The binder covers a largely nonpolar surface on a DUF1844 domain-containing protein from a Planctomycetota bacterium. A glycine-bearing helix runs through the middle, flanked by proline-rich loops, with a second helix at the edge.

Target: MSEEKKQEEPSEELQAQPTSEAAESKAAESKEGGNPHTPNMAPPPVDFKLFIEGFVGQALVALGKIPHPISGKTSVELPWARYFIDILGMLEDKTAGNLDKETASLLESRLTMLRMTYVDMQK

Starting binder: SREEVYARLFERLLRKGLNPYEIYFLFEFFFFRYEEELEGDLQFLEEKLELIEDEELSEEEKEEAEEEADEVFEREAAKMVRFWRSFEAVVQ

The two are predicted to dock like this:
């Protein structure tokens, strides 16, 4: 029989959903004011890799390795770079043993690159 | 509606060659992490799309609103594509 299971990994990622709390608290505004249009945003799918890559992007912007998404300008903000790198480090620690191999490898690879870049920028 | 703004932008990004995963990354990155900087453009687009659906406006007024919205949609889409290409170049 060629039936090999491999479908248990996706369920582990569902337990790390911190983004829904932020959206829920913002939606709790009791009054919309006189004539404001209430945003009717369909959120993107909950995805841990997307969540990780968001912090990577912010770290790279703060390291001056990619331009700021809005201004298009490049600047180095090492305290902010450290902050986003430390968030990713915390996420690696808190999720240890609960990520599929691909996602764990992605997070490790991103952290290694960011940490090396951060150290290089301190000179 | 704001949802329609996102749908129109999503479709435009698809036509520029991005896949859904890349577009979801950009939406999450731009709209959750830089929302304050983008709110003015998002409100402008939302208002223009409401004018386009307003049956009491003339066809000229609707066409003007569509043209104004299209310029902003294109500008924002181009900004996201440029950011994605920069990000991709560094992480891949």
């Amino acid at each position: 029989m060629s039936e090999e299971k491999k479908q248990e990994e996706p369920s582990e990622e569902l337990q790390a959903q911190p983004t829904s709390e932020a959206a829920e608290s913002k939606a709790a505004e009791s009054k919309e004011g006189g004539n404001p249009h209430t945003p009717n945003m369909a959120p993107p799918p909950v995805d841990f890799k997307l969540f990780i890559e968001g912090f990577v992007g912010q770290a790279l912007v703060a390291l001056g390795k990619i331009p700021h998404p809005i201004s298009g300008k490049t600047s180095v903000e090492l305290p902010w770079a450290r902050y986003f790198i430390d968030i990713l480090g915390m996420l690696e620690d808190k999720t240890a043993g609960n990520l599929d191999k691909e996602t764990a490898s992605l997070l490790e690879s991103r952290l290694t690159m960011l940490r090396m870049t951060y150290v290089d920028m301190q000179k | 509606s704001r949802e329609e703004v996102y749908a129109r932008l999503f479709e435009r990004l698809l036509r520029k060659g991005l896949n859904p995963y890349e577009i979801y990354f950009l939406f999450e990155f731009f709209f959750f992490r830089y929302e304050e900087e983008l709110e003015g453009d998002l409100q402008f687009l939302e208002e223009k799309l409401e004018l386009i659906e307003d049956e009491e406006l003339s066809e000229e007024e609707k066409e003007e609103a569509e043209e104004e919205a299209d310029e902003v949609f294109e500008r924002e889409a181009a900004k996201m594509v440029r950011f994605w290409r920069s990000f991709e170049a560094v992480v891949q």

All structures and binding effects here are predictions from modelled interfaces, not measurements. Each mutant is built on the reference, the best design so far, and compared with it.

The mutant F29Y, E37K, F83D scores far below the starting reference. No reliable pose emerges, so only the old contacts are known: the binder's Phe29 lies over target Gly54 and Gly57, Glu37 meets target Ile70, and Phe83 covers target Val61, Ile66 and Pro69. Placing aspartate against that nonpolar patch is plausibly costly.

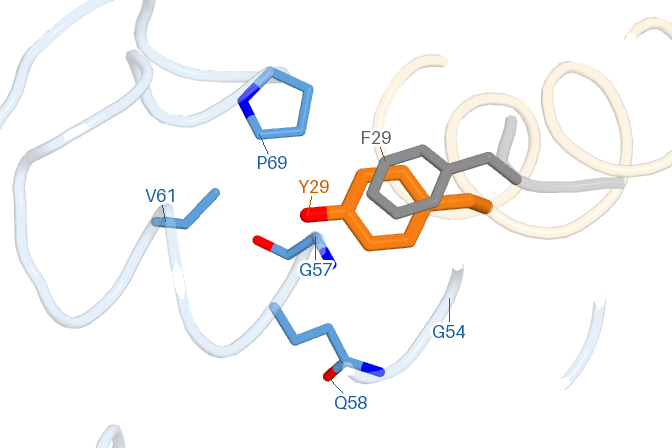
F29Y near target Gly54, Gly57 and Gln58, with the old side chain gray, the new one orange and target residues blue. Here and below, any dashes link polar atoms that lie close in one sampled model; the text counts only contacts that most of the models share.

F25L, L38F and F83L together underperform in silico. Binder Leu25 keeps target Glu53 and adds Leu50, while Phe38 still meets target Ile70. At binder position 83, leucine trades target Val61 for Pro67, suggesting that it covers the patch less well than phenylalanine.

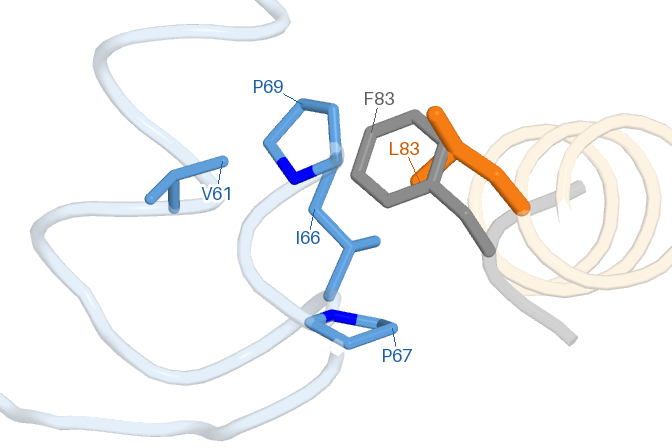
F83L beside target Val61, Ile66, Pro67 and Pro69.

Combining Y21W, E50P, F83Y and S86Y is predicted to destabilize the complex greatly. Binder Trp21 keeps target Leu50 and Tyr86 adds target Pro67, but Tyr83 loses target Val61. The binder's new Pro50 lies outside the interface, where it may disrupt helix 2.

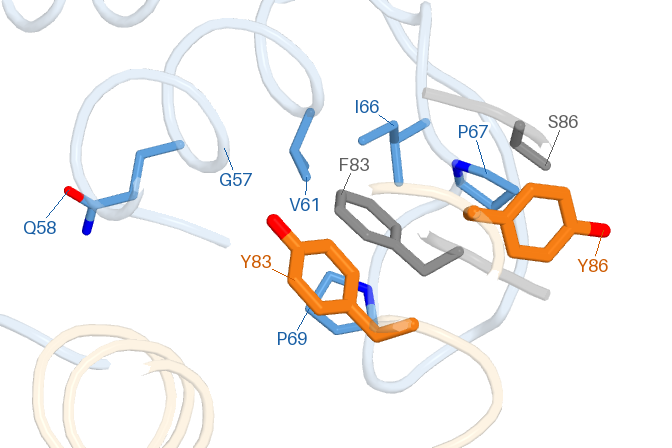
F83Y and S86Y with target Val61, Ile66, Pro67 and Pro69.

With F25L, F30H and E37D, the design scores far below the reference. Its placement is too uncertain to give contacts. In the reference, binder Phe25 meets target Glu53, Phe30 rests on target Pro69 and Ile70, and Glu37 also reaches Ile70. Polar histidine and short aspartate may cover that loop poorly.

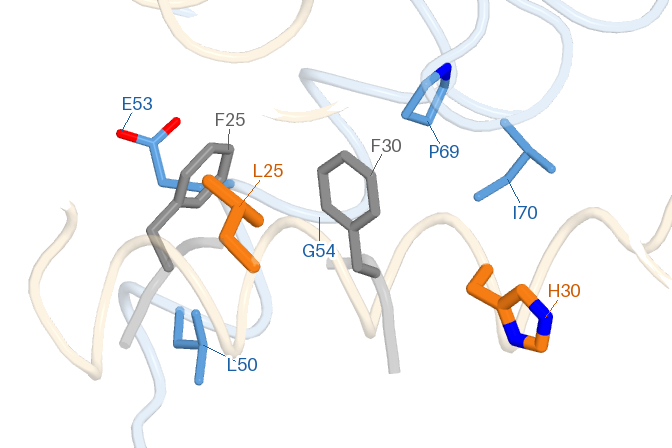
F25L and F30H with target Glu53, Pro69 and Ile70.

The replacements E3H, Y6G, E37L and V90L underperform in silico. Binder His3 gains a hydrogen bond to the backbone of target Gly34, Leu37 adds target Ser71, and Leu90 adds target Lys65. However, Gly6 gives up tyrosine's contact with target Met41, and the binder shifts, taking Phe29 off target Gly57. These losses may outweigh the gains.

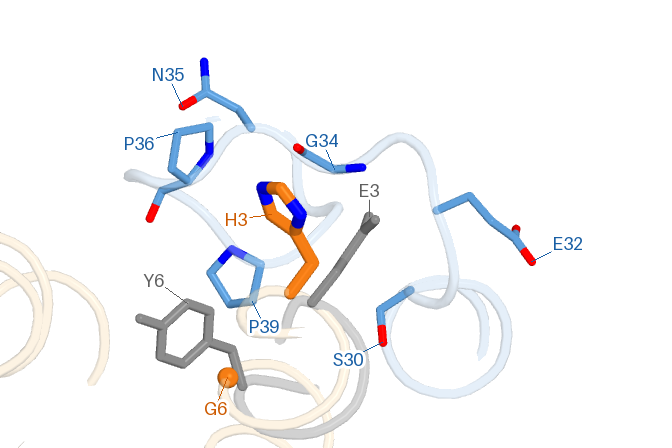
E3H and Y6G near target Gly34 and Pro36, with the old binder overlaid on the new pose.

Y6K, F27I and E28M are predicted to stabilize the complex. Binder Lys6 retains the contact with target Met41, and Ile27 now reaches it too, where phenylalanine had no steady partner. Binder Glu28 only grazed target Leu50, whereas Met28 lies against it and target Pro44 and Ser20. A flexible nonpolar chain probably suits this spot better than a carboxylate, though no replacement is tested alone. All three carry forward in the new reference.

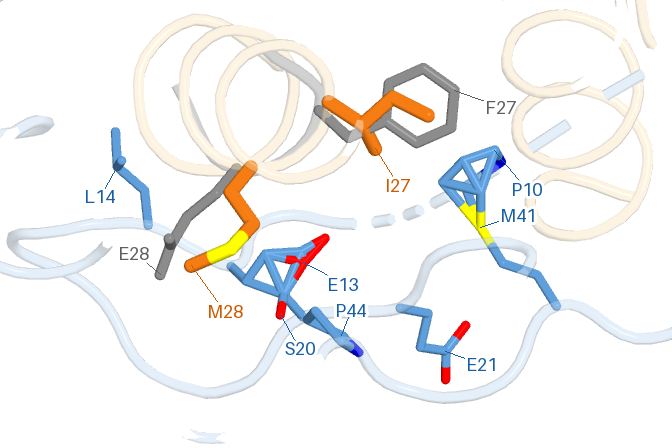
E28M and F27I near target Ser20, Met41 and Pro44, with the old binder overlaid on the new pose.

The mutant carrying R8Q, I27A and F29V scores far below this reference. Binder position 8 stays out of contact, Ala27 loses target Met41, and Val29 merely brushes target Gly54, leaving Gly57, Gln58 and Pro69. Glycines expose a flat stretch of helix, which a ring can probably cover better than valine.

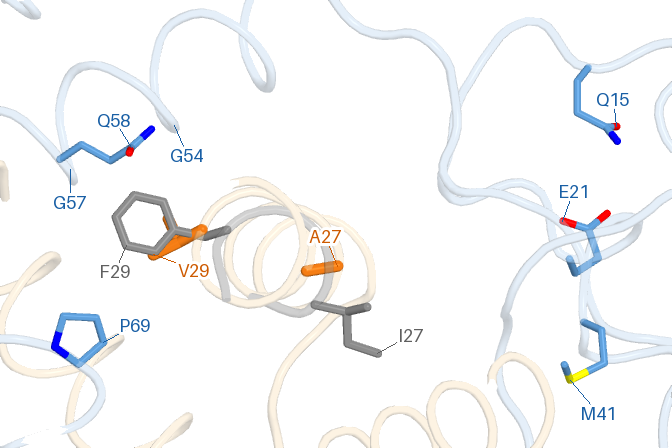
F29V and I27A with target Met41, Gly54 and Gly57.

V5R, R8L, Y24F and F29V also underperform by a wide margin in silico. Binder positions 5 and 8 have no steady partners, and Phe24 exchanges target Pro45 for Leu50 and Phe51. Binder Val29 retains only target Gly54, again suggesting too little reach, while Ile27 and Met28 slip off target Met41 and Pro44, respectively.

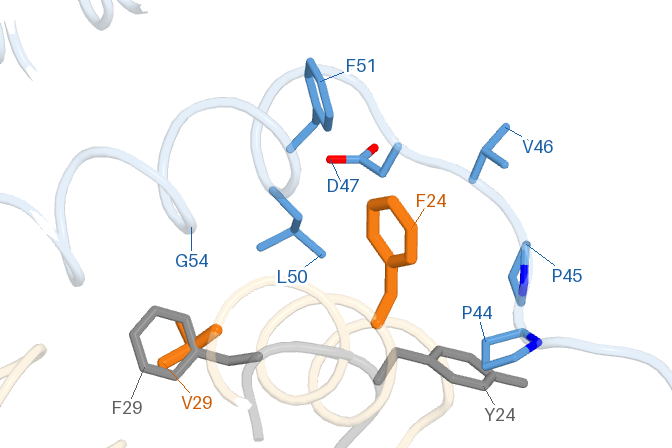
Y24F and F29V with target Pro44, Leu50, Phe51 and Gly54.

Introducing F10L, E11I and S86V is predicted to destabilize the complex. Binder Phe10 rested on target Met41, which leucine hardly reaches, and Ile11 loses a faint contact with target Pro39. Binder Val86 keeps target Ile66, although Val90 leaves it. Thinner cover of the methionine is a plausible cause.

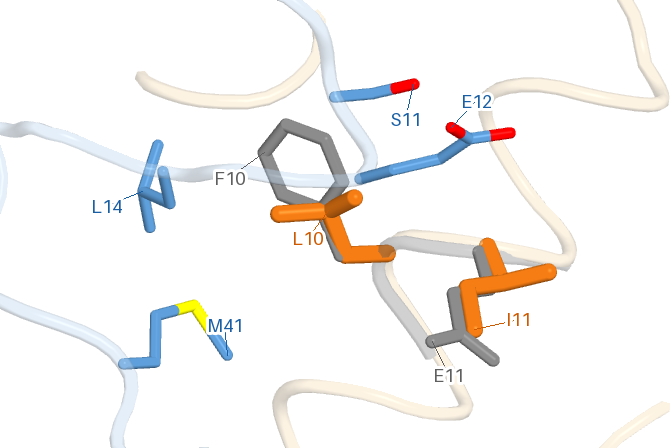
F10L and E11I near target Met41, with the old binder overlaid on the new pose.

Y21W, F32M and S86V score about level with the reference, which stays in place. Binder Trp21 keeps target Leu50, adds Lys49 and Glu53, and forms a hydrogen bond to target Asp47. Binder position 32 remains out of contact, and Val86 holds target Ile66 while Val90 again loses it. Extra contacts need not bring a net gain.

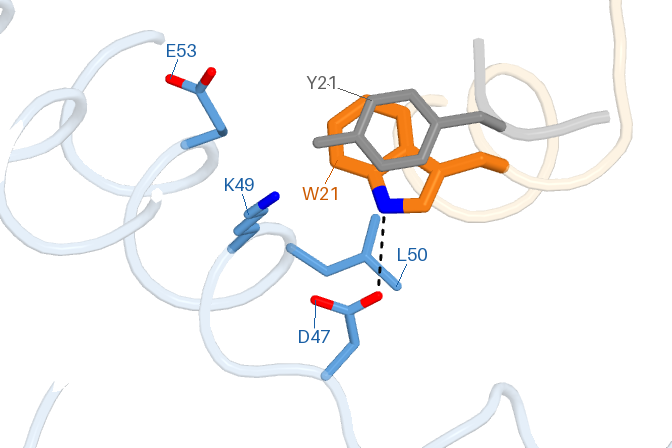
Y21W among target Asp47, Lys49, Leu50 and Glu53.

A7L, F31Y, L38K and F83M together score far below the reference. The model finds no dependable pose. Previously, binder Ala7 skimmed the target's Met41 loop and Phe31 had no steady partner. Charged lysine may be a poor substitute for binder Leu38 against target Ile70, and methionine lacks the flat ring that Phe83 laid on target Val61, Ile66 and Pro69.

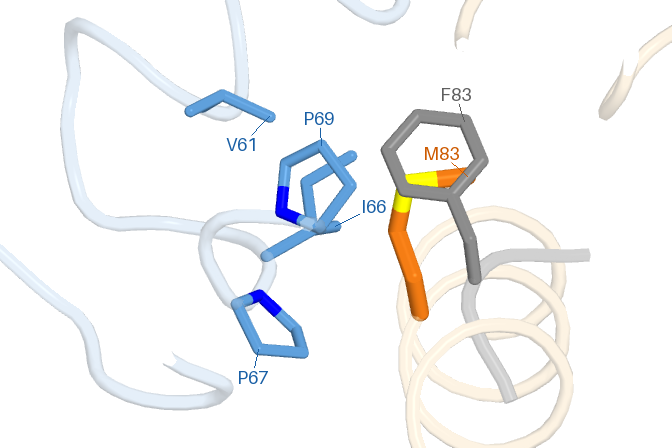
F83M beside target Val61, Ile66 and Pro69.

The combination A7F, F32I, Y34F and K79M underperforms in silico. Binder Phe7 and Met79 firm up glancing contacts, with target Met41 and with target Pro69 and Ile70, respectively. Binder Phe34 keeps tyrosine's partners and Ile32 has none. Although binder Phe29 loses target Pro69, the contacts do not clearly explain the decline.

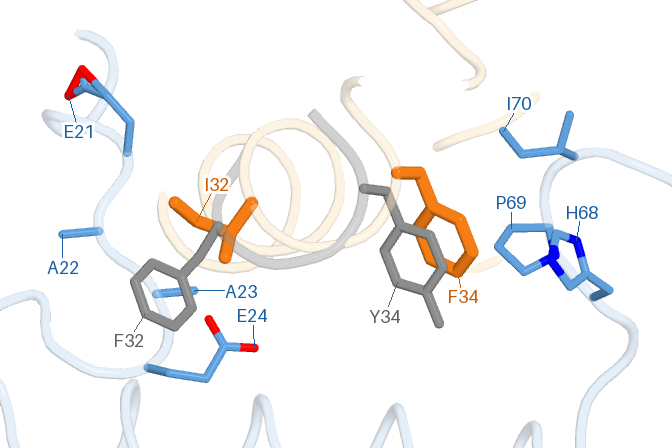
Y34F and F32I with target His68, Pro69 and Ile70.

For E3K, I27M, R33I and V91Y, the prediction is a strongly destabilized complex. Binder Lys3 stays marginal and Ile33 keeps target Gln58. Binder Tyr91 forms hydrogen bonds to target Glu53 and Arg110, replacing valine's backbone bond to Arg110. Meanwhile, binder Met27 loses target Met41, Met28 loses target Pro44, and Val90 loses target Ile66. The new bonds apparently cannot offset the lost packing.

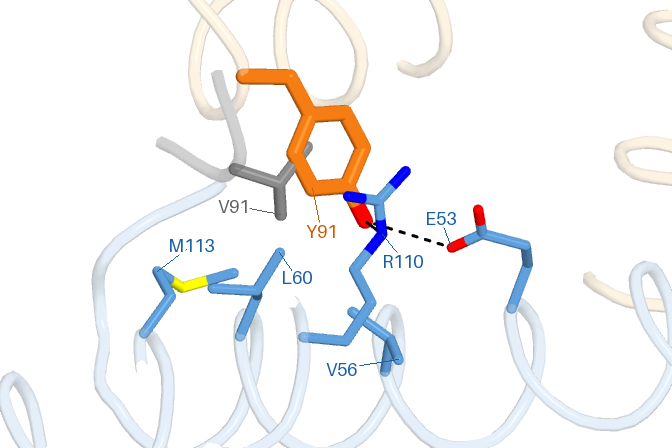
V91Y with target Glu53 and Arg110.

I27K, F29Y, F83N and F87H score far below the reference. No trustworthy pose results. Each replacement adds polarity at a packing position, including binder Phe87, which spanned target Val56, Gly57, Leu60 and Ile66. Burying polar groups there would probably cost water interactions with little in return.

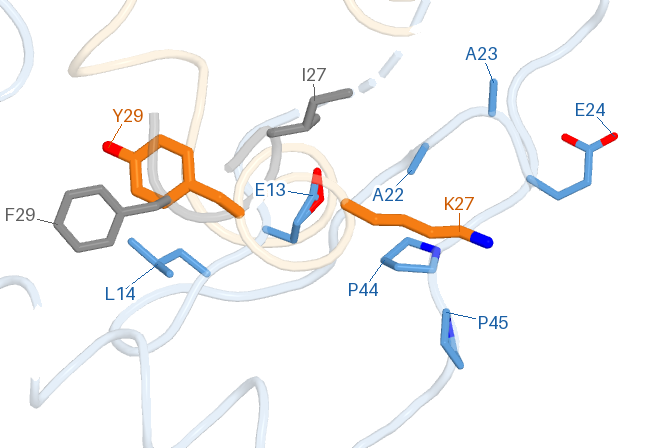
F29Y and I27K with target Pro44 and Pro45, the mutant overlaid on the earlier pose.

The mutant R8F, P20E, R33N, E53D outperforms the reference in silico. Binder Arg8 had no steady partner, but Phe8 rests on target Pro39, and neighbouring Ala7 settles against target Pro39 and Asn40. Binder Asn33 keeps target Gln58, while Glu20 and Asp53 stay outside the interface. Aromatic rings pair well with proline, which may explain the gain, though the replacements are not separated. All four carry forward.

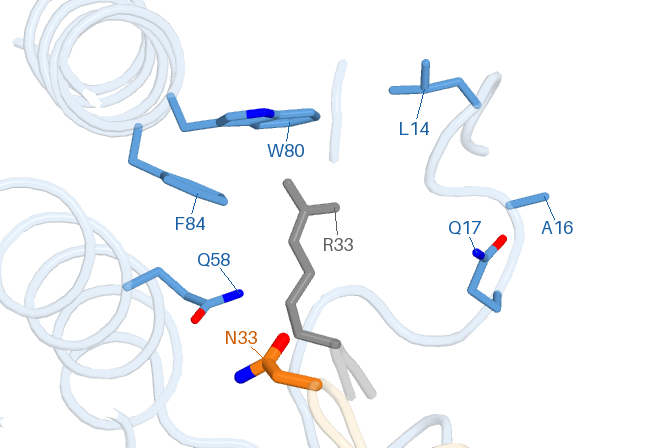
R33N near target Gln58.

Adding S1R, E4L, F31L and R82N is predicted to destabilize the complex. Binder Arg1 and Asn82 lose fleeting contacts, and Leu31 remains unengaged. Binder position 4 moves from target Thr38 to Pro39, while Phe8 loses that proline and Ala7 loses target Met41. Leucine may displace the ring as the binder shifts.

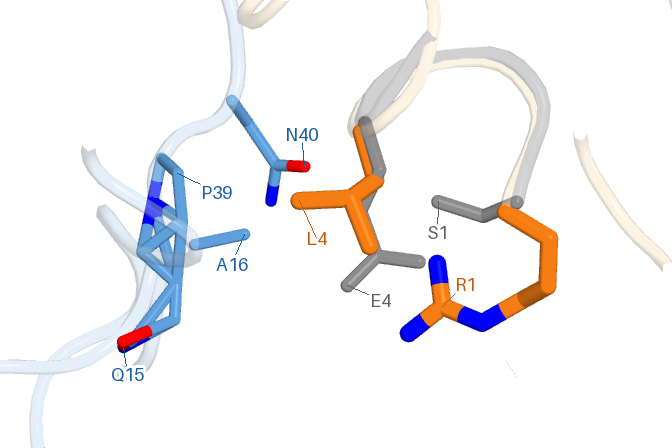
E4L and S1R near target Pro39 and Asn40, with the old binder overlaid on the new pose.

The best design overall carries Y6K, R8F, P20E, F27I, E28M, R33N and E53D. It scores far above the start, with a confidently modelled interface.

Final binder: SREEVKAFLFERLLRKGLNEYEIYFLIMFFFFNYEEELEGDLQFLEEKLELIDDEELSEEEKEEAEEEADEVFEREAAKMVRFWRSFEAVVQ

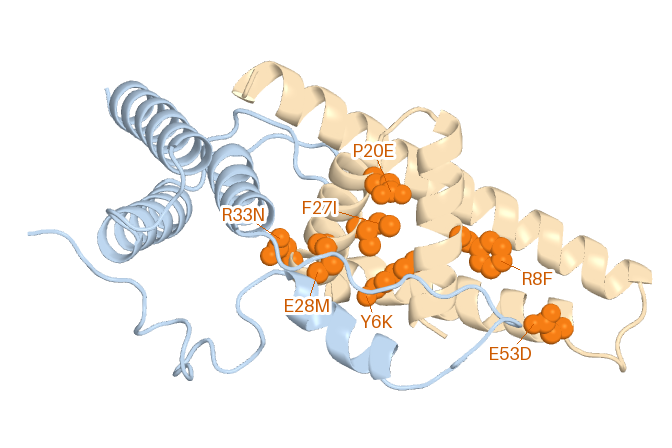
The final complex, with the target pale blue, the binder pale orange and side chains that differ from the start as orange spheres.

For this target, the predictions favor an aromatic core on the binder: Phe29 over target Gly54 and Gly57, Phe83 on target Val61, Ile66 and Pro69, and Phe87 against target Val56 and Leu60. Binder Phe30, Tyr34 and Leu38 supply nonpolar cover around target Ile70, and the backbone of Val91 bonds to target Arg110. On the other flank, the favored binder places Phe8 on target Pro39, Phe10 and Ile27 on target Met41, and Met28 on target Pro44.

Although replacements were only tested in groups, the predictions argue against shrinking these side chains, making the core polar, putting proline within helix 2, or gaining peripheral hydrogen bonds at the expense of nonpolar packing.